Engineer: A phenylalanine on a short helix stands out at this site on BamE, an outer membrane protein assembly factor from Vibrio cholerae.

The target sequence is: CSLLERLVYRIDINQGNYVDQQSVDQLKFGMSKDQVRFVLGSPMLVENGYPDTWYYIYHHTQGHNDPVQKNLIVKFNDGGKLVNVAGDFPAGDSFFEGVN

The starting minibinder, 81 residues long, is: HDEDDEEDEEAIMRRMARSSDHRSFARNVARAAKKNPNFSEATLERMVREFINSFKDLKNKELDVRVFLRILKAIVKKVRQ

Modelled complex:
């Protein structure tokens, strides 16, 4: 199936969740874990003993260029509410406007 | 006693400066304050309290809130100049 192989060869290969700055810009201070999962999908890594820190690892290969890896880290407080965004993606401009 | 708590404010500031969580939060605040004139100090205080609540082993959360809020207010003032 040479057409399918050519399409696969031309498509950037994303590993893990589809995290980009547009998705991060939708995050609001105070979001629940369910709301964050709706926006970003399930986290790729949650360490034992750290259930309130979620890691998203974006690994992107553009054709035969060197891979690009970016990390997104989100942190929740004891009430399960989003309180910080860290890593290679700053929080969006509306992050501190929060949820109701 | 008129000056010290169990961990003084300078020690708290040094701990916060070493913390990637606190630096990331401060960066996010600076960006929001620069771009959003409606970002108020009352909103900042509420959010700092929620952020500080995410740390489980603090001896005096209220002192941490006070110190961090002072730092962030200074940052907000600077970026709005």
């Amino acid at each position: 199936c040479s057409l399918l192989e050519r399409l696969v060869y031309r498509i950037d290969i994303n590993q893990g969740n589809y995290v980009d700055q547009q998705s991060v810009d939708q995050l609001k201070f105070g979001m629940s874990k369910d709301q964050v999962r709706f926006v970003l999908g399930s986290p790729m890594l949650v360490e034992n003993g750290y259930p309130d820190t979620w890691y998203y690892i974006y690994h992107h290969t553009q054709g035969h260029n060197d891979p690009v890896q970016k990390n997104l880290i989100v942190k929740f407080n004891d009430g399960g509410k989003l309180v910080n965004v860290a890593g290679d993606f700053p929080a969006g401009d509306s992050f501190f406007e929060g949820v109701n | 006693h008129d000056e010290d708590d169990e961990e003084d404010e300078e020690a708290i500031m040094r701990r916060m400066a070493r913390s990637s969580d606190h630096r990331s939060f401060a960066r996010n605040v600076a960006r929001a304050a620069k771009k959003n004139p409606n970002f108020s100090e009352a909103t900042l205080e509420r959010m700092v309290r929620e952020f500080i609540n995410s740390f489980k082993d603090l001896k005096n959360k209220e002192l941490d809130v006070r110190v961090f809020l002072r730092i962030l207010k200074a940052i907000v003032k600077k970026v709005r100049q």

How do the two meet?

Analyst: Every structure and binding effect we discuss is computed, not measured. That phenylalanine is target Phe96, surrounded by binder Phe25, Asn28, Val29 and Ala32 from helix 2, Phe39 from a loop and Met47 from helix 3. Helix 2 also meets the target strand around Asn84 and the loop after it, while helix 3 reaches target Phe29, Lys75 and Asn77. Each design is compared with the parent, meaning the best one so far.

Engineer: What does D21L do?

Analyst: Predicted binding is about the same. In helix 2, binder Asp21 forms a salt bridge with target Lys75 and a hydrogen bond from its backbone to target Asn84. Leucine gives up the charge pair but keeps the backbone bond, and several other contacts shift. The salt bridge appears dispensable, and the parent stays.

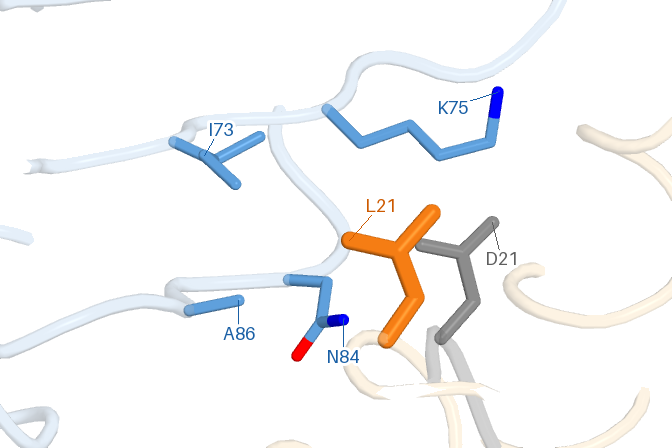
D21L is shown with the old side chain in gray, the new one in orange, and target Ile73, Lys75, Asn84 and Ala86 in blue. Each close-up shows one of several predicted models, with close polar atoms joined by dashes; some don't hold up in repeat predictions, and the text doesn't count them.

Engineer: And R27Q+N28V, further along that helix?

Analyst: The modelled interaction gets weaker, so neither is kept. Binder Asn28 hydrogen-bonds to target Asn84 and the backbone of Val85 and Ala91. Valine rests against target Ala91, Phe95 and Phe96, but its side chain cannot form those bonds. Binder Arg27 only grazes the target and Gln27 makes no lasting contact, which points to position 28 without isolating it.

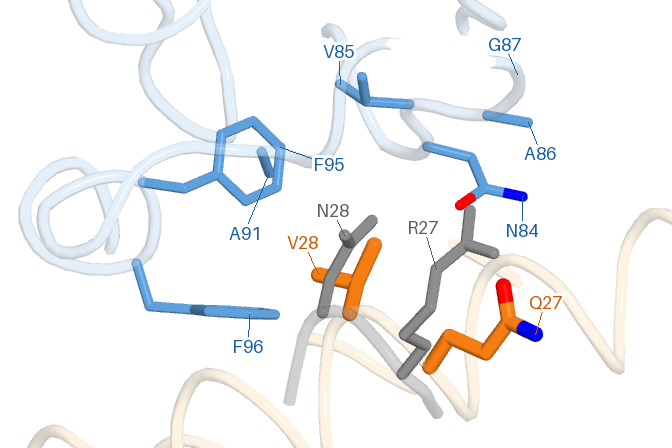
R27Q+N28V appears beside target Asn84, Val85, Ala86, Gly87, Ala91, Phe95 and Phe96.

Engineer: How does N60D fare?

Analyst: It leaves predicted binding essentially unchanged and is not adopted. Neither asparagine nor aspartate at this binder loop position holds on to the target, so the added charge has no evident partner there.

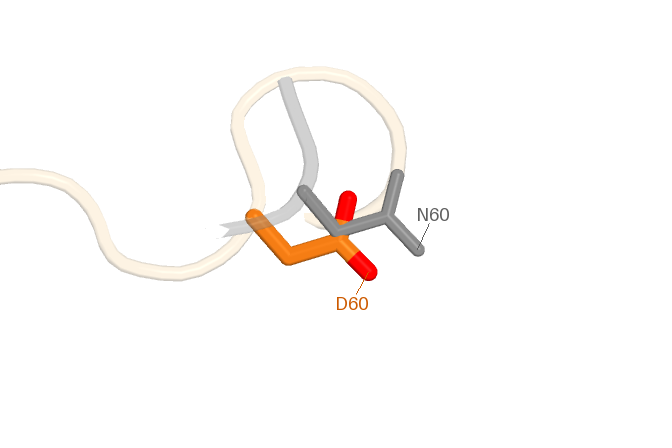
N60D is shown with no target residue near enough to draw.

Engineer: What about N28V+E50S?

Analyst: This design is a far poorer predicted binder and is dropped. It has no reliable placement on the target, so its contacts cannot be read. Valine removes the hydrogen-bonding amide of binder Asn28, while serine shortens the helix 3 side chain that lies against target Phe29 and bonds to target Asn77. Either loss could contribute.

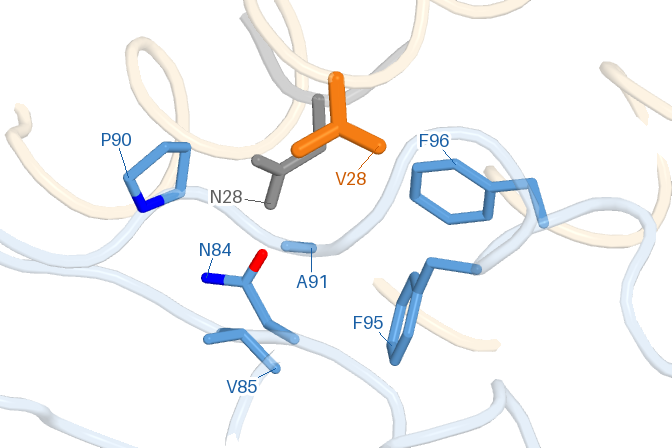
The N28V replacement is drawn with target Asn84, Val85, Pro90, Ala91, Phe95 and Phe96.

Engineer: What comes of D5A+A17R?

Analyst: Predicted binding is stronger, and this becomes the parent. Both positions lie in binder helix 1, and neither touches the target consistently before or after, so the contacts do not explain the gain. The pair makes the binder more positive and might affect its helix, but neither replacement can be credited separately.

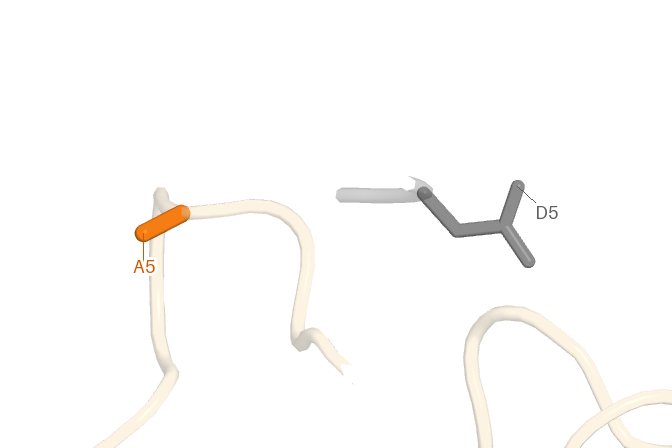
D5A is shown with the old binder overlaid on the new pose and no target residue within drawing range.

Engineer: And N28V alone, on that parent?

Analyst: It is predicted to bind far more weakly, so Asn28 stays. This replacement by itself leaves the binder without a dependable pose. An asparagine amide can both donate and accept hydrogen bonds, which suits target Asn84 and the backbone at Val85 and Ala91. I infer that this network positions helix 2. Why valine retains a pose in the earlier pairing with R27Q is unclear.

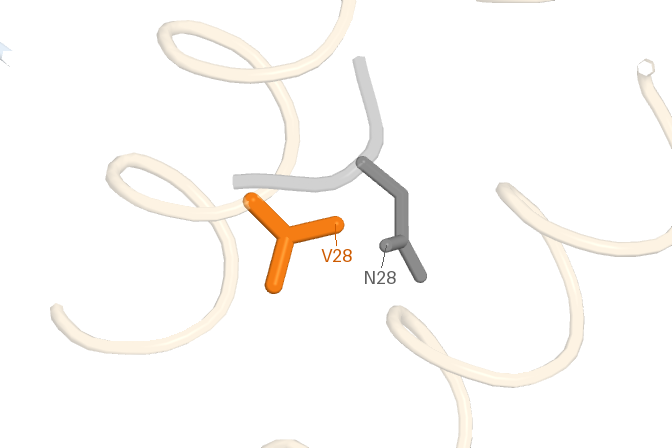
N28V is shown with the old binder superimposed on the new pose and no target residue close enough to include.

Engineer: What happens with M47N+E50Y in helix 3?

Analyst: The modelled interaction is about as strong as before, and the parent stands. Both new side chains still touch target Phe29, but position 47 loses target Phe96 and position 50 loses its bond to target Asn77. Binder Ala32 also leaves Phe96, and binder Lys35 loses its salt bridge. Meanwhile binder Arg17 reaches the target's own Glu47 and Tyr50, so gains may offset losses.

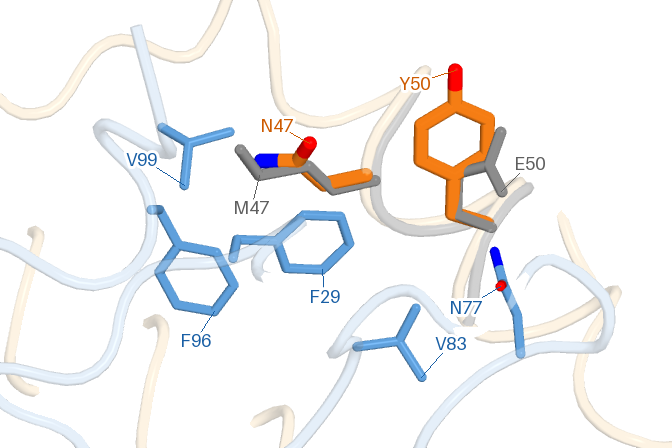
M47N+E50Y is pictured with target Phe29, Asn77, Val83, Phe96 and Val99.

Engineer: How about N28Q+F55W?

Analyst: Predicted binding is much weaker, with no trustworthy pose, and the pair is discarded. Glutamine keeps the amide of binder Asn28 but adds a carbon, which may carry it past its partners. However, tryptophan also enlarges binder Phe55, a loop residue that just brushes target Lys75, so the cause is not isolated.

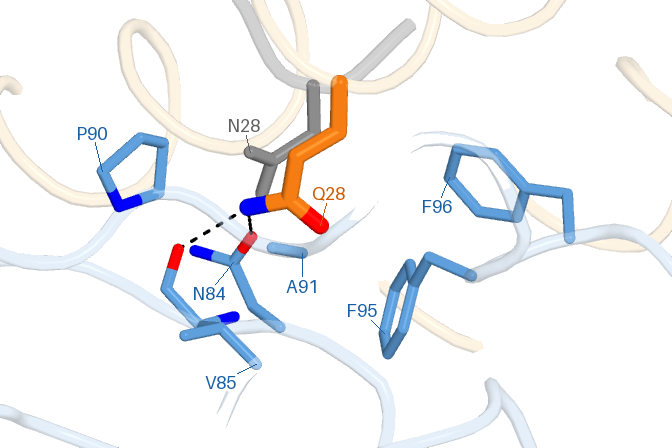
N28Q is seen among target Asn84, Val85, Pro90, Ala91, Phe95 and Phe96.

Engineer: What does M47P give?

Analyst: A slightly better predicted binder, which becomes the parent. Binder Pro47 keeps methionine's contacts with target Phe29 and Phe96 and adds target Val99, although the salt bridge from binder Lys35 to target Asp93 disappears. Proline often disrupts helices, but here its compact ring may fit the nonpolar patch well enough to compensate.

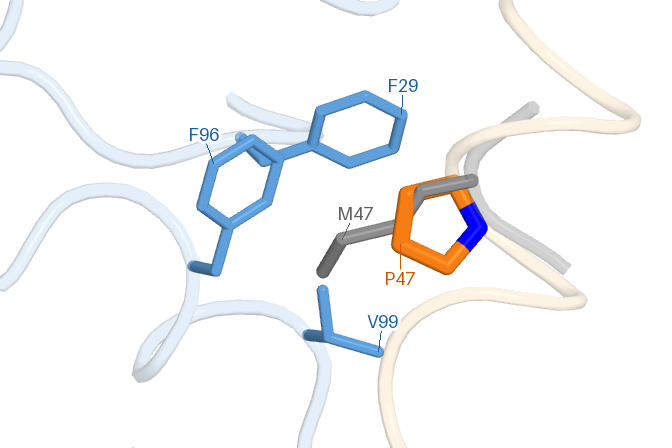
M47P is displayed with target Phe29, Phe96 and Val99.

Engineer: And F25Q+N28V?

Analyst: The modelled interaction gets far weaker, and neither is carried forward. In the parent, binder Phe25 lies against target Asn84 and Phe96, both also partners of binder Asn28. With the ring and that amide replaced, no convincing pose emerges. N28V is already very damaging alone, so this says little about Phe25.

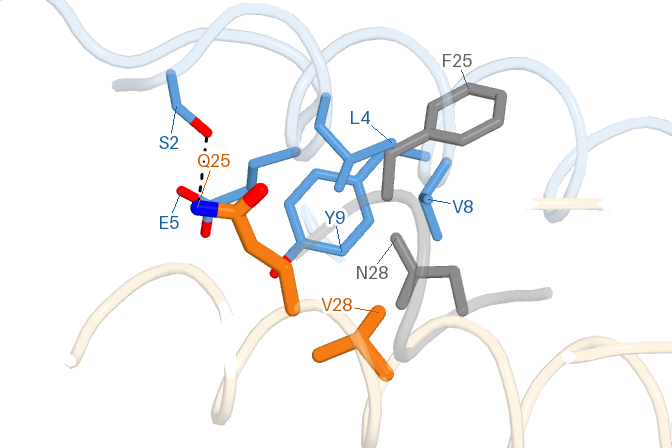
F25Q+N28V is shown with the old binder laid over the new pose, alongside target Ser2, Leu4, Glu5, Val8 and Tyr9.

Engineer: What is the effect of K73R?

Analyst: There is no appreciable change in predicted binding, so lysine stays. This helix 4 position remains positive and makes no persistent target contact either way. Binder Arg46 picks up a contact with target Val99, without evident benefit.

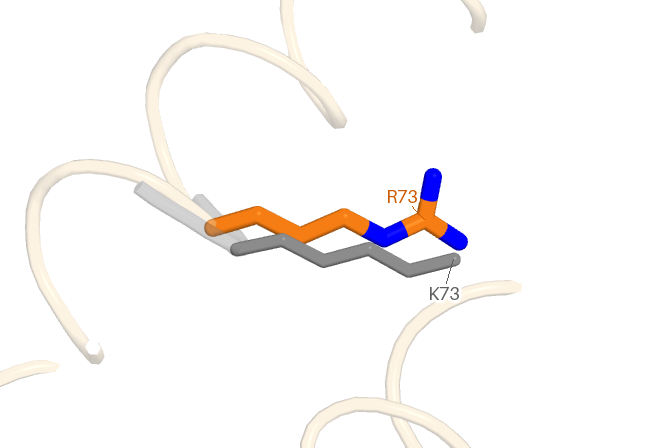
K73R appears without target residues, since none is close enough to draw.

Engineer: How does E3D+T43K compare?

Analyst: It is predicted to bind about as tightly as the parent, which is retained. Binder position 3, in helix 1, engages the target with neither acid. In helix 3, Lys43 reaches target Asn100, where threonine has no regular partner. Other contacts come and go, including the loss of a salt bridge between binder Lys56 and target Asp78.

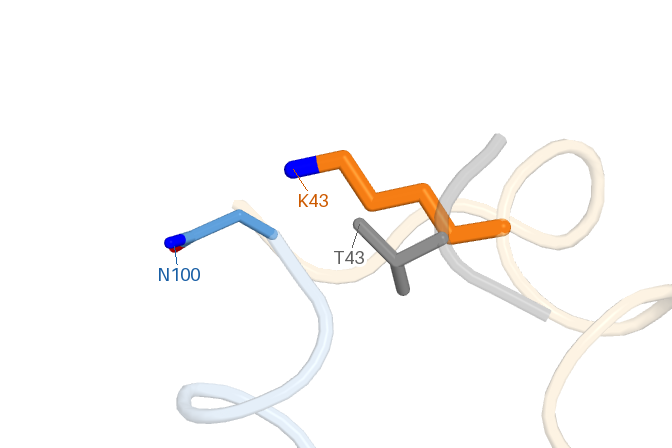
T43K is drawn next to target Asn100.

Engineer: What about N28F+E50F?

Analyst: That is a much poorer predicted binder, with no settled placement, and it is set aside. Phenylalanine cannot reproduce the side-chain hydrogen bonds of binder Asn28 or Glu50. Since a similar ring, tyrosine, is tolerated at binder position 50 alongside M47N, position 28 is the likelier cause.

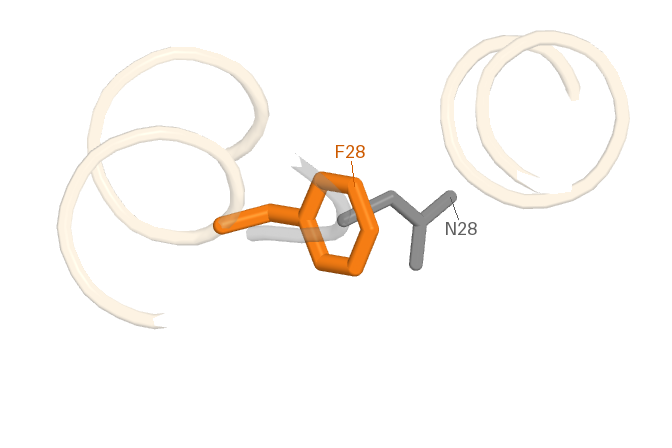
N28F is shown with the old binder placed on the new pose and no target residue near enough to appear.

Engineer: And P47S+N53Y?

Analyst: This design is predicted to bind more tightly and becomes the parent. In helix 3, Ser47 still touches target Phe29 and Phe96 but loses target Val99, which binder Arg46 now contacts. Binder Phe55 also settles against target Lys75. Position 53 has no stable target contact as either residue. A subtle repositioning of the helix could explain the gain, but the two replacements cannot be separated.

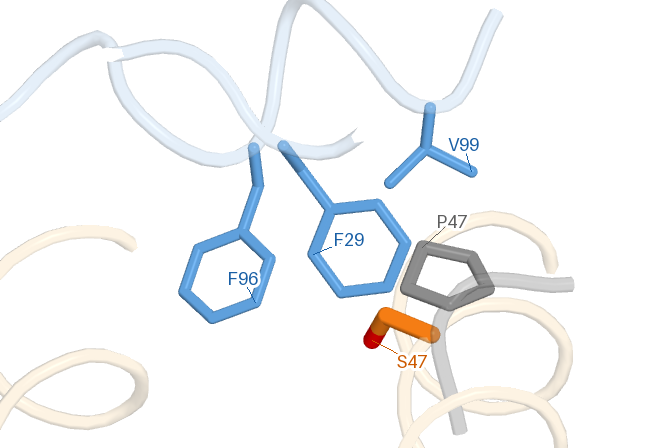
P47S is pictured beside target Phe29, Phe96 and Val99.

Engineer: What follows from R27V+N28F?

Analyst: Predicted binding is far weaker, so the parent holds. In this parent, binder Arg27 bonds to the backbone of target Gly87 and leans on target Pro90, next to the network around binder Asn28. Both new side chains are nonpolar, and the pose becomes uncertain. Lost hydrogen bonds and crowding by the ring are plausible causes, though Arg27's share is unknown.

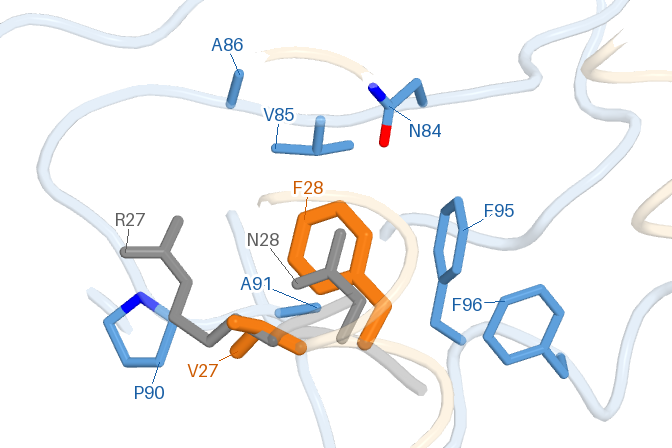
R27V+N28F is shown with target Asn84, Val85, Ala86, Pro90, Ala91, Phe95 and Phe96.

Engineer: How does D21L behave on the current parent?

Analyst: Predicted binding again hardly moves, and aspartate stays. Here binder Asp21 has only its backbone bond to target Asn84. Leucine preserves that and lies against target Lys75, to which binder Ser54 gains hydrogen bonds, while binder Arg31 loses a salt bridge with target Asp93. A bond made through the backbone may explain why either side chain serves.

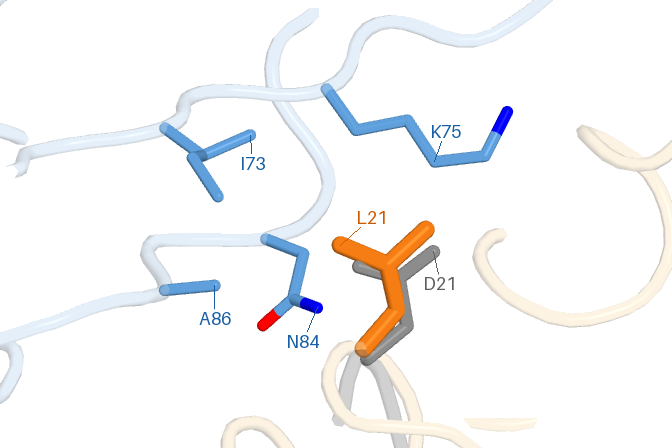
D21L is viewed with target Ile73, Lys75, Asn84 and Ala86.

Engineer: What does N36M change?

Analyst: The modelled interaction keeps roughly the same strength, so it is not taken up. In the loop after helix 2, binder Asn36 bonds to the backbone of target Asp93. Methionine instead rests against target Asp93 and Glu97, apparently an even trade of a hydrogen bond for packing.

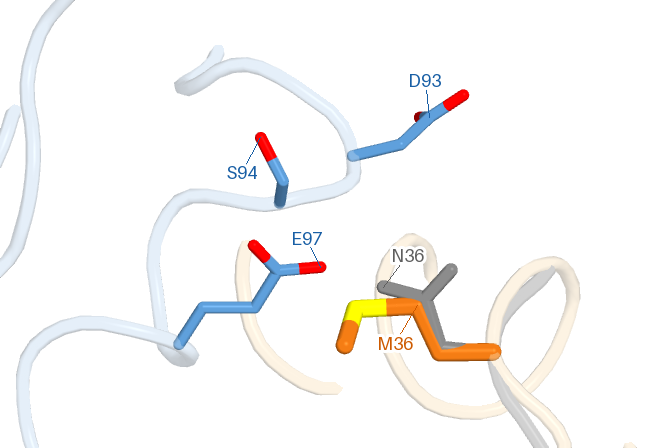
N36M appears with target Asp93, Ser94 and Glu97.

Engineer: And K35R?

Analyst: It is a comparable predicted binder, and the parent remains. At the end of helix 2, arginine keeps lysine's contact with target Asp93 and adds a salt bridge to it. Binder Arg31 loses its own bridge to that aspartate, so the charge pair seems merely to change hands. New contacts from binder Asn36 and Thr43 bring no clear advantage.

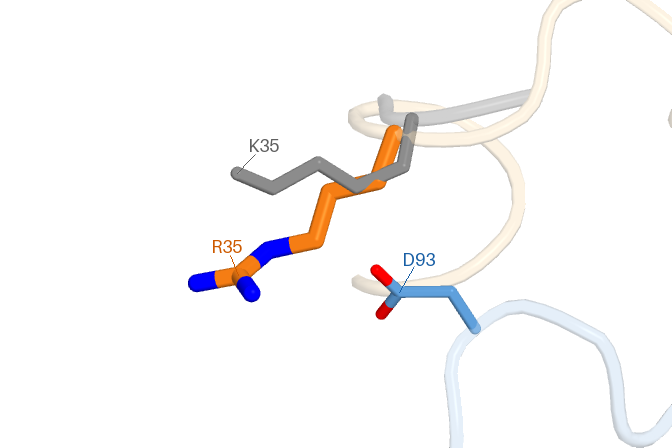
K35R is drawn beside target Asp93.

Engineer: Which design is best overall?

Analyst: The one carrying D5A+A17R+M47S+N53Y, with position 47 reaching serine by way of proline. It is predicted to bind far more tightly than the start, and its interface is modelled with confidence.

Its sequence is: HDEDAEEDEEAIMRRMRRSSDHRSFARNVARAAKKNPNFSEATLERSVREFIYSFKDLKNKELDVRVFLRILKAIVKKVRQ

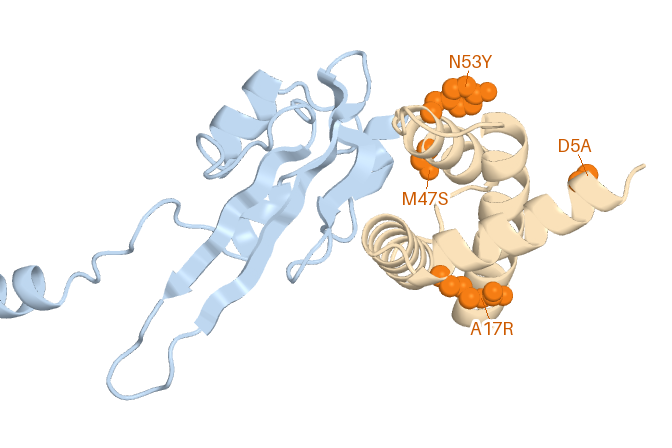
The whole final complex shows the target in pale blue and the binder in pale orange, with side chains that differ from the start as orange spheres.

Engineer: So what does this target want from a binder?

Analyst: Above all, the predictions favor asparagine at binder position 28, a short amide that bonds to target Asn84 and the backbone of Val85 and Ala91. Every design with valine, glutamine or phenylalanine there is a poorer predicted binder, though only valine is tested alone. Around it, the best design covers target Phe96 with nonpolar binder Phe25, Val29, Ala32 and Phe39, whose individual contributions remain untested.

Binder position 47, facing target Phe29 and Phe96, accepts varied side chains, with proline slightly ahead of methionine and serine favored together with Tyr53. Binder Ala5 and Arg17 are also favored as a pair, for reasons the contacts leave open. The replacements at binder positions 21, 35 and 36 make little difference, even when a salt bridge is lost or moved. The predictions therefore favor keeping the cover over target Phe96, exploring helices 1 and 3, and avoiding nonpolar or longer side chains at binder position 28.